Mutating a minibinder against the RelE toxin

The target is the addiction module toxin RelE from Actinoplanes.

Target sequence: MRLNSGVTRMNKQPDPTPATWTIEVCKTRAGREPFTTFLSSLNPYQRAIAATAIRTVLATRGHAVCETEWGKPLGKGLYEFRVRRTLAAICSEAGIEPPSGIPGGGRVLLRVFFVAYGDRIVLLLGGYNKGRDPSRFRQLREIRRARSILREFRRDQ

Starting binder sequence: RRIIRFRDISEEEARAAMRNPVLRFLVEQLKNLDLDPKNREFFALVIRIMVRDLDRERRRRRRRRR

The predicted pose of the binder on its target:
């Protein structure tokens, strides 16, 4: 019986150190960093949300985020990471103490474009704040921009 | 592809974190990330961007006197 081995699957043994995906920020040939530009367009609270979500969800799961509400495959290896949480909710889900002294933020709706490559590497290609501009035109433009960046990255490999 | 080391956060950047609760939260998160140095570098990049933006905003406010 498996119980005589001293371990049962139902008890959820303490996890070993989970495999962590490496987060990289894409730099184009022109020297631009589209993800860095995206972060600069956010307010400090939204930046904290993006960074914390990327650390606790994206870096933990890589493209497997697309098995949940956190992600969507866009085809041809392009992925969209979808952040629809408050900072407090992200912290709660990750088992991190939520910040004190920060006013409660409204809902955010952030999209981050990425590709997975190599040995568990997530390359951040850009993003936008869908909560500020929900139009289908903006969405299609941002996806097209991310595809262009991805094509350039692949040529340089 | 540039990887920014955790030790690239200056004393000036650390002092700015003392004055901003969001920055302080991110710096605390950075201190608790001990398993993947490259993801520490990502967090340090975010902190650097925030410090630079806060400094630019402070300069703009000083120059916008009417």
């Amino acid at each position: 019986m498996r119980l005589n081995s001293g371990v049962t699957r139902m008890n959820k043994q303490p996890d070993p150190t989970p495999a962590t995906w490496t987060i990289e920020v894409c730099k184009t040939r022109a020297g631009r960093e589209p993800f860095t530009t995206f972060l600069s367009s956010l307010n400090p609270y939204q930046r904290a949300i993006a960074a914390t979500a990327i650390r606790t969800v994206l870096a933990t799961r890589g493209h497997a985020v697309c098995e949940t509400e956190w992600g969507k495959p866009l085809g041809k290896g392009l992925y969209e990471f979808r952040v629809r949480r408050t900072l407090a909710a992200i912290c709660s889900e990750a088992g991190i103490e939520p910040p004190s002294g920060i006013p409660g933020g409204g809902r955010v709706l952030l999209r981050v474009f990425f590709v997975a490559y190599g040995d568990r590497i997530v390359l951040l290609l850009g993003g936008y704040n869908k909560g500020r501009d929900p139009s289908r035109f903006r969405q299609l433009r941002e996806i097209r921009r991310a595809r262009s960046i991805l094509r350039e990255f692949r040529r340089d490999q | 592809r540039r990887i920014i080391r955790f030790r690239d956060i200056s004393e000036e950047e650390a002092r700015a974190a003392m004055r901003n609760p969001v920055l302080r939260f991110l710096v605390e998160q950075l201190k608790n990330l001990d398993l993947d140095p490259k993801n520490r570098e990502f967090f340090a990049l975010v902190i650097r961007i925030m410090v630079r933006d806060l400094d630019r905003e402070r300069r703009r406010r000083r120059r916008r006197r009417r």

All structures and binding outcomes here come from computation, and none has been measured.

The first mutant carries F43M. In the starting design, our initial reference, Phe43 in the binder's third helix lies against the target's Ala51 and Arg55. The mutation is predicted to strengthen binding. Met43 keeps both partners, and the binder's Arg2 now meets the target's Arg29 despite their shared charge. A flexible side chain may fit this helical surface more easily than a rigid ring. F43M joins the reference.

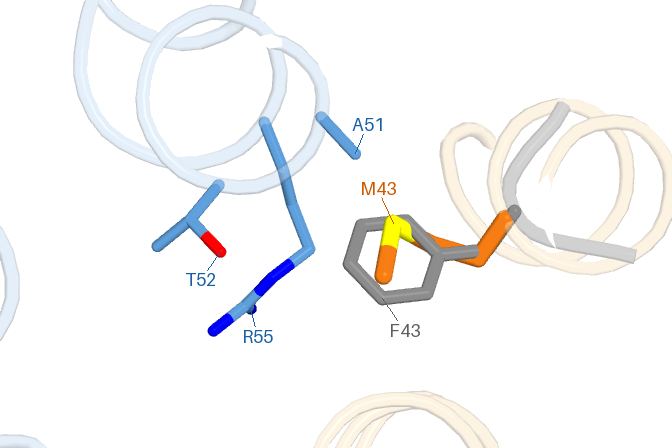
F43M beside the target's Ala51, Thr52 and Arg55, with the old side chain in gray, the new one in orange and target residues in blue. Each close-up shows one of several predicted models, with close polar atoms joined by dashes; the text counts only contacts that most of the models share.

Next comes L35M, at a binder loop leucine that has no lasting contact with the target. Predicted binding weakens, so Leu35 stays. Methionine finds no partner either, and the contacts do not explain the loss.

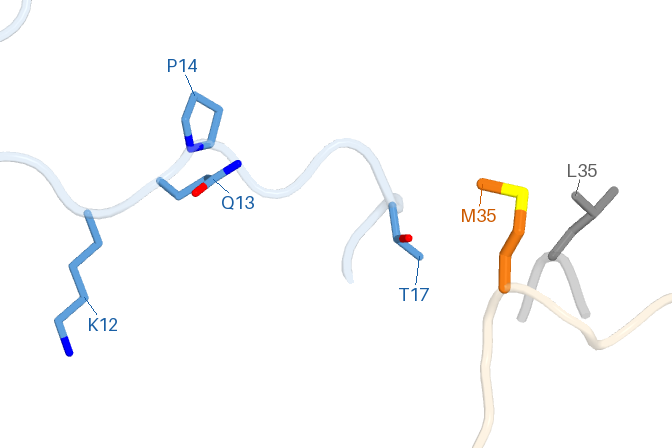
L35M near the target's Lys12, Gln13, Pro14 and Thr17.

F42M changes a residue of the binder's third helix that nestles among the target's Ile23, Phe35, Ala51, Ile54 and Leu124. This is predicted to weaken binding sharply, and the binder can no longer be placed with confidence. Methionine is hydrophobic too, but it probably cannot fill this pocket as a broad, flat ring does.

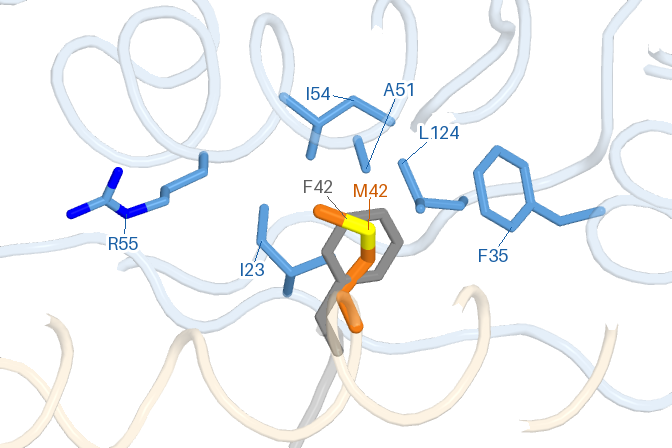
F42M among the target's Ile23, Phe35, Ala51, Ile54 and Leu124.

One mutant combines I4Y, F42W and M43W. The binder's Ile4 forms a backbone hydrogen bond with the target's Val25 and also touches Cys26, Lys27 and Glu33. Phe42 occupies the hydrophobic pocket, with Met43 beside it on the target's Ala51 and Arg55. Modelled binding falls steeply, and no reliable complex emerges. The larger rings may crowd the interface, though the blame cannot be assigned to any one of them.

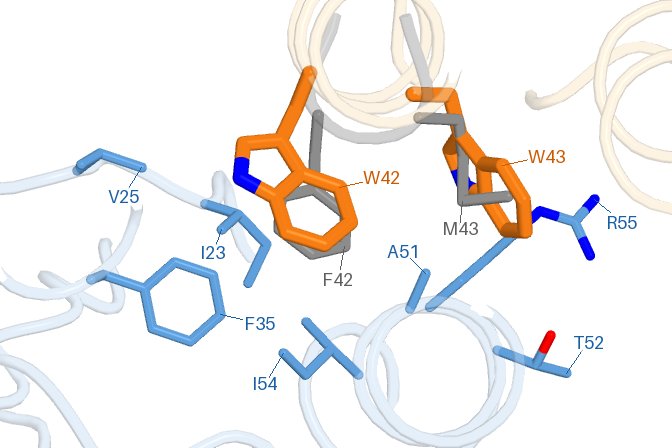
F42W and M43W with the target's Ile23, Phe35, Ala51, Ile54 and Arg55.

F42Y adds a hydroxyl to the binder ring that sits by the target's Ile23, Phe35, Ala51, Ile54 and Leu124. Binding is predicted to be much weaker. Tyr42 retains these neighbors and even forms hydrogen bonds to the target backbone at Ala50 and Ala51, while the binder's Ile4 loses the target's Lys27. The new bonds may not repay the cost of squeezing a polar group into a nonpolar pocket. A longer set of contacts need not mean a better design.

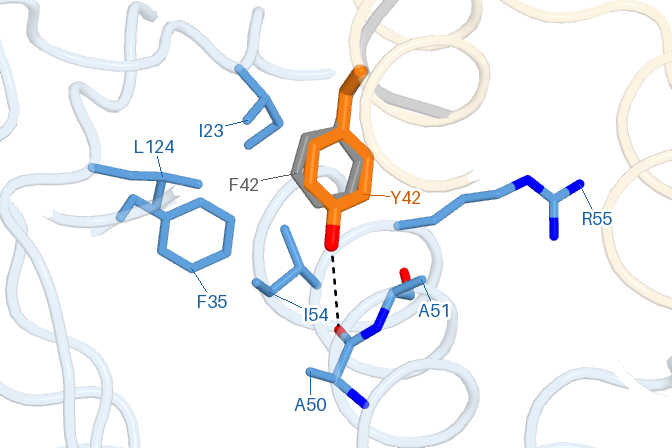
F42Y amid the target's Ile23, Phe35, Ala50, Ala51, Ile54 and Leu124.

P37R replaces a proline at the start of the binder's third helix, with no regular partner on the target. The mutation is predicted to weaken binding. Arg37 gains no contact, so the interface offers no explanation. Proline often suits the first turn of a helix and may help the binder hold its shape.

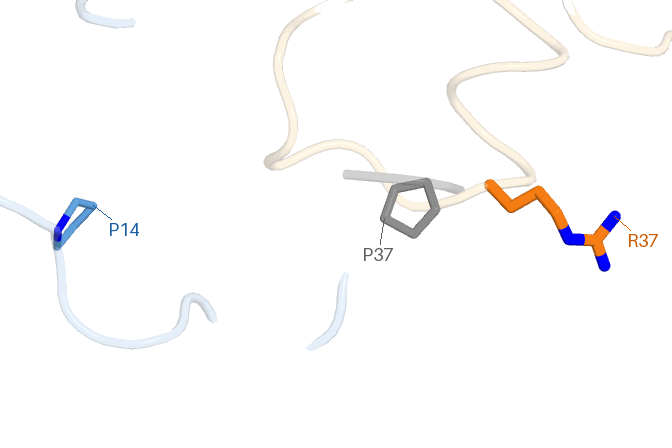
P37R near the target's Pro14.

With L33Y we turn to the loop between the binder's second and third helices, where Leu33 leans on the target's Arg55. Predicted binding strengthens. Tyr33 lies against the target's Gln13, Asp15, Pro16 and Ile96 and forms a hydrogen bond to the backbone of Glu97. The binder's Asn32 and Asp34 gain backbone hydrogen bonds with the target's Gln13, and its Leu35 reaches Asp15, although its Pro21 slips from Ile102. The ring and hydroxyl seem to bridge separate target loops, helping the target's N-terminal stretch settle against the binder. L33Y is carried forward.

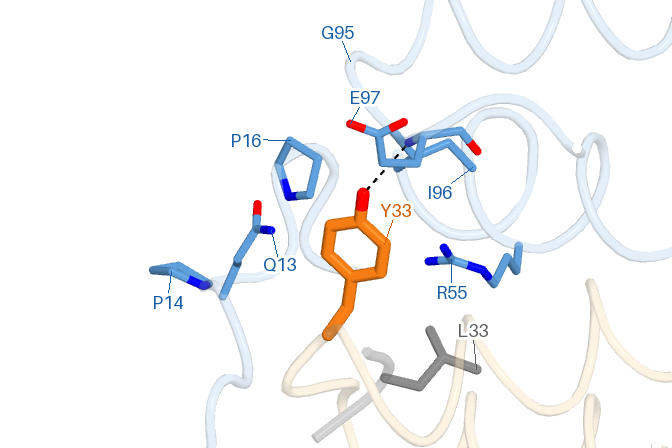
L33Y with the target's Gln13, Pro16, Arg55, Ile96 and Glu97, the old binder overlaid on the new pose.

R2N, P21L and D34L are tried together. The binder's Arg2 has a backbone hydrogen bond to the target's Lys27, touches Thr28 and Arg29, and forms a salt bridge with Asp156. Pro21 grazes the target's Gly101 and Ile102, and Asp34 bonds through its backbone to the target's Gln13. The combination is predicted to weaken binding. Leu21 gains a firmer hold on Ile102, but Asn2 and Leu34 both disengage. The binder moves, its Asp36 pairing with the target's Arg55 while its Gln29 loses a hydrogen bond to that residue. The lost polar anchors probably outweigh the gains, though the mutations cannot be judged separately.

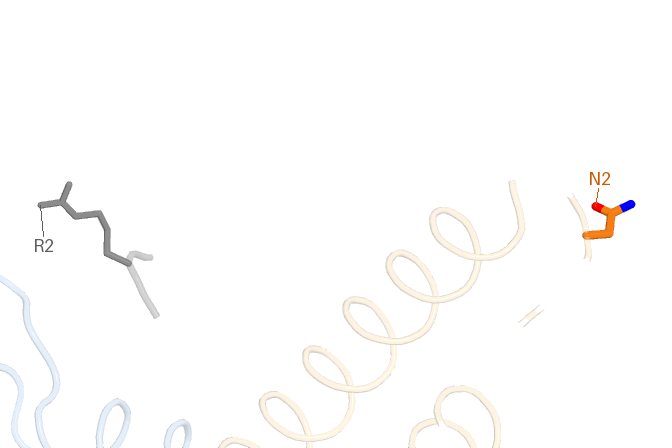
R2N, with the old binder overlaid on the new pose and no target residue near enough to show.

N39D alters an asparagine in the binder's third helix that lightly brushes the target's Asp15, Ala19, Ile23, Arg55 and Ala59. Weaker binding is predicted. Asp39 puts a negative charge near the target's Asp15, and repulsion is the likely cause. Even a loosely engaged position can be sensitive to charge.

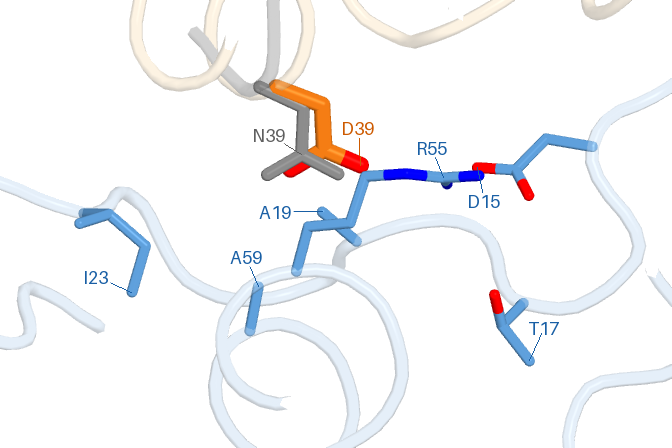
N39D with the target's Asp15, Ala19, Ile23, Arg55 and Ala59.

In K31R, the residue replaced is a lysine in the binder's second helix that only skims the target's Lys12. Predicted binding is essentially unchanged, and the reference keeps Lys31. Arg31 reaches the target's Val7, but the charge is the same and this peripheral contact apparently adds little.

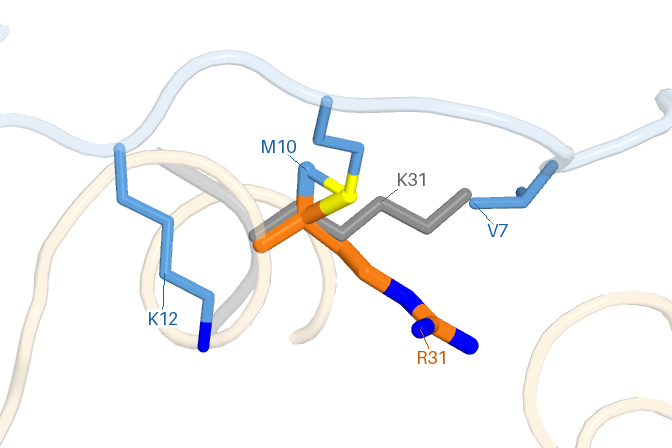
K31R near the target's Val7, Met10 and Lys12.

Another mutant brings together I3L, F25D and K31A. The binder's Ile3 touches the target's Glu24, and Lys31 skims its Lys12. Phe25, in the binder's second helix, rests on the target's Leu87, Cys91 and Pro99. A large loss of binding is predicted, with no dependable placement of the binder. Putting a charged aspartate against that nonpolar patch is the most plausible cause, but this mutant does not isolate it.

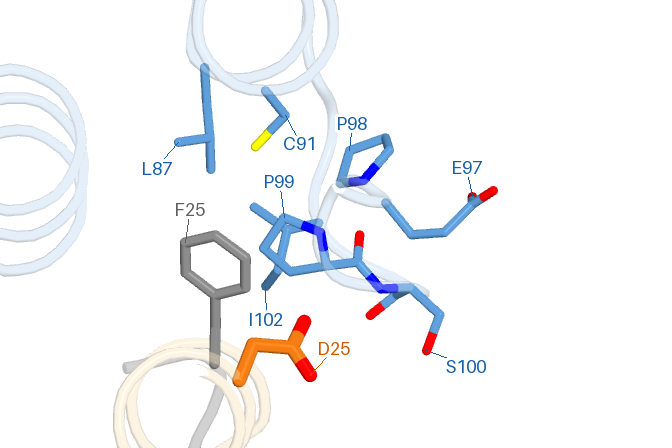
F25D facing the target's Leu87, Cys91 and Pro99.

N20E, V22N and M50F all lie around the target's Pro44. The binder's Asn20 makes no consistent contact, Val22 touches the target's Pro44, Tyr45 and Ile102, and Met50 covers the target's Pro44 and Arg47. Together they are predicted to strengthen binding. Glu20 now reaches Pro44, Asn22 adds Ala48 to the valine's partners, and Phe50 keeps the methionine's. Elsewhere, the binder's Phe6 gains the target's Val25, and its Leu26 picks up Ala51 as Phe42 loses it. Fuller coverage around Pro44 may be the reason, though no single mutation can take the credit. All three enter the reference.

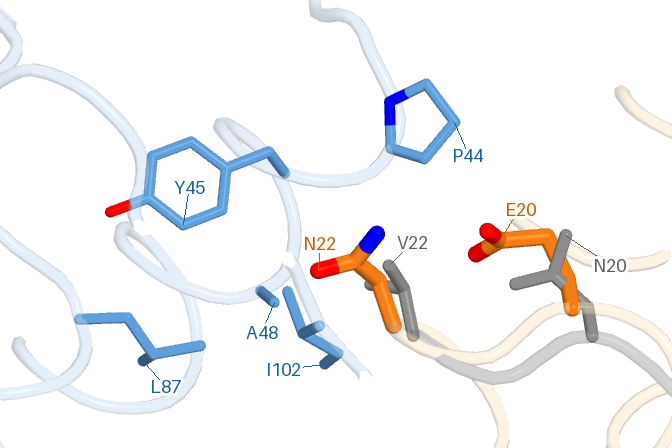
V22N and N20E by the target's Pro44, Tyr45, Ala48 and Ile102.

F25G removes the binder side chain that covers the target's Leu87, Cys91 and Pro99. Modelled binding is far weaker. Gly25 leaves the patch bare, and the binder shifts, with Glu20 and Asn22 losing the target's Pro44 and Phe6 losing its Val25. The ring probably anchors the second helix, and glycine may also make that helix less stable.

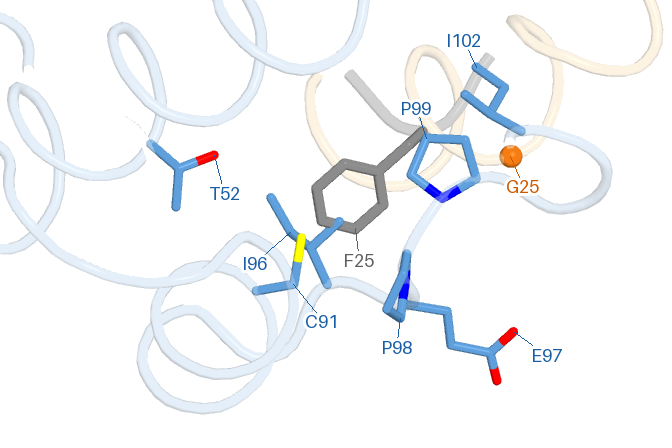
F25G with the target's Cys91, Ile96, Pro98, Pro99 and Ile102.

R58D reverses a charge late in the binder's third helix, where Arg58 has no persistent target contact. It makes no appreciable difference to predicted binding and is not adopted. Asp58 also stays clear of the target, which likely explains the tolerance.

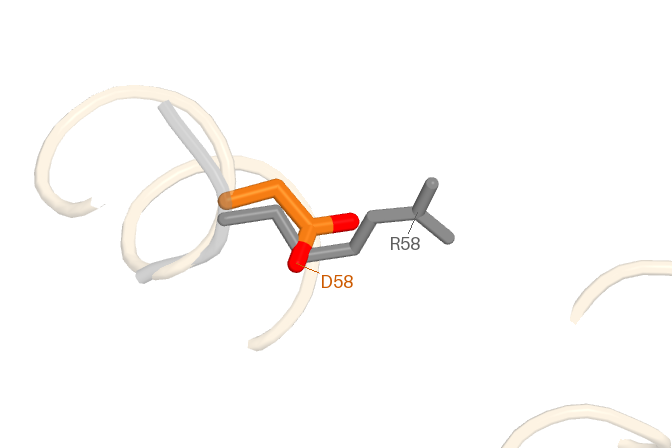
R58D, with no target residue close enough to appear.

I4M returns to the binder's N-terminal segment, where Ile4 bonds to the backbone of the target's Val25 and lies against Val25, Lys27 and Glu33. Predicted binding holds about level, so Ile4 remains. Met4 preserves all of these contacts. The hydrogen bond belongs to the main chain, and either flexible or branched aliphatic side chains seem able to supply the rest.

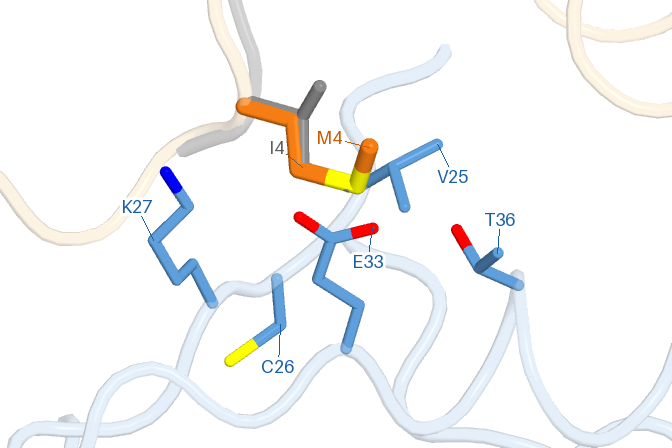
I4M alongside the target's Val25, Cys26, Lys27 and Glu33.

F42M is now made in the current reference, where the binder's Phe42 contacts the target's Ile23, Phe35, Ile54 and Leu124. Once again binding is predicted to weaken greatly, and the binder's position becomes uncertain. The gains made elsewhere apparently cannot make up for losing the ring from this pocket.

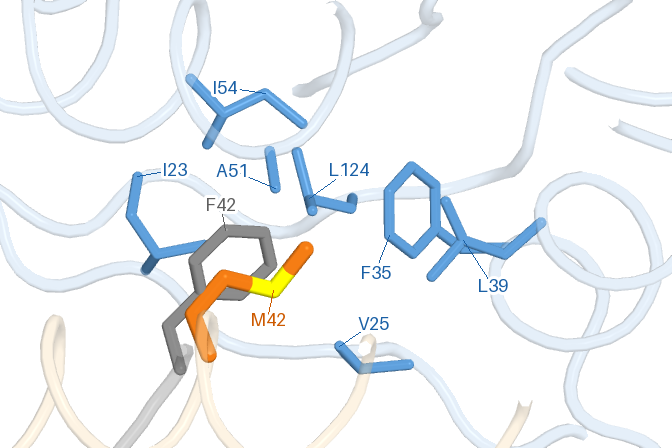
F42M surrounded by the target's Ile23, Phe35, Ile54 and Leu124.

N22S shortens the binder residue that meets the target's Pro44, Tyr45, Ala48 and Ile102. The prediction is for about the same binding, and Asn22 is retained. Ser22 keeps only Pro44, while the binder's Phe6 loses the target's Val25 and its Phe42 regains Ala51. The asparagine's wider contacts therefore seem to contribute little.

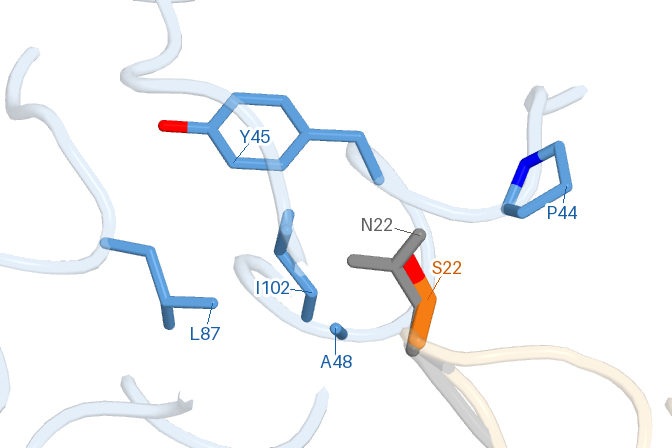
N22S near the target's Pro44, Tyr45, Ala48 and Ile102.

F25Y, N32W and R52H make up the next mutant. The binder's Phe25 sits on the target's Leu87, Cys91 and Pro99, Asn32 shares a backbone hydrogen bond with the target's Gln13, and Arg52 bonds to the target's Ser40. The set is predicted to weaken binding severely. Tyr25 loses Leu87, and neither Trp32 nor His52 holds on to the target. The binder is displaced, and its Gln29 gives up hydrogen bonds to the target's Thr52 and Arg55. A hydroxyl may suit the nonpolar patch poorly, but either of the other mutations could be responsible.

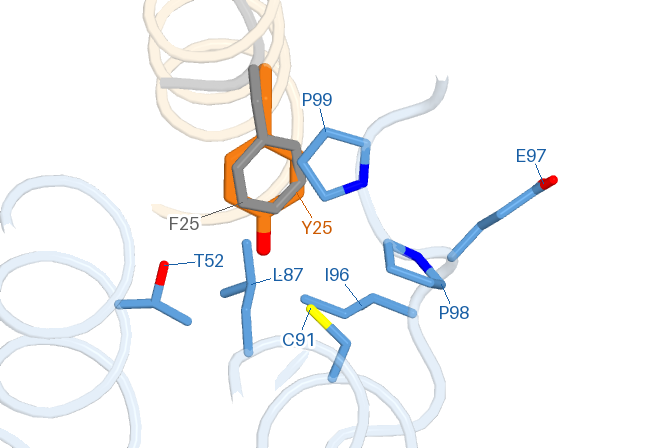
F25Y with the target's Leu87, Cys91, Pro98 and Pro99.

The best design overall carries F43M, L33Y, N20E, V22N and M50F. It is predicted to bind far more strongly than the starting design, and its interface is modelled with confidence.

Final binder sequence: RRIIRFRDISEEEARAAMREPNLRFLVEQLKNYDLDPKNREFMALVIRIFVRDLDRERRRRRRRRR

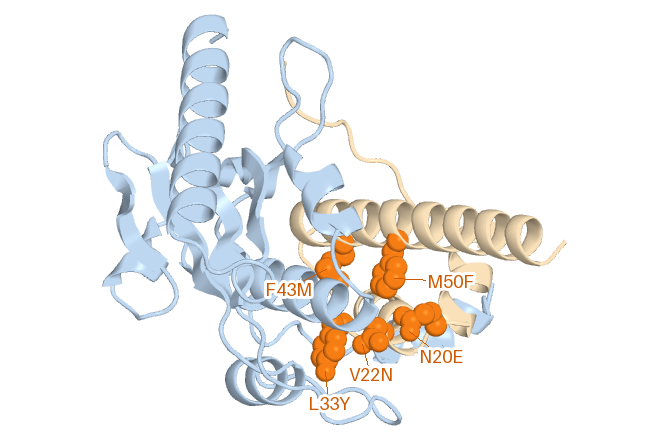
The final complex, with the target in pale blue, the binder in pale orange and the side chains that differ from the start as orange spheres.

Against this target, the predictions favor two phenylalanine anchors. Binder position 42 fills the pocket formed by the target's Ile23, Phe35, Ile54 and Leu124, where both methionine and tyrosine fare much worse. Position 25 covers the target's Leu87, Cys91 and Pro99, and every mutant that changes it loses heavily in predicted binding.

Around these anchors, the predictions prefer methionine at binder position 43, over the target's Ala51 and Arg55, and tyrosine at 33, between the target's N-terminal stretch and its Ile96 and Glu97. Glu20, Asn22 and Phe50 are favored as a group around the target's Pro44, with serine serving equally well at 22. Position 4 accepts isoleucine or methionine beside the target's Val25. The polar contacts of the binder's Arg2, Gln29, Asn32, Asp34 and Arg52 look worth preserving, although none was tested alone.

The predictions argue against a negative charge at binder position 39, near the target's Asp15, and against trading Leu35 for methionine or Pro37 for arginine. Arginine at 31 and aspartate at 58 are tolerated but bring no predicted gain.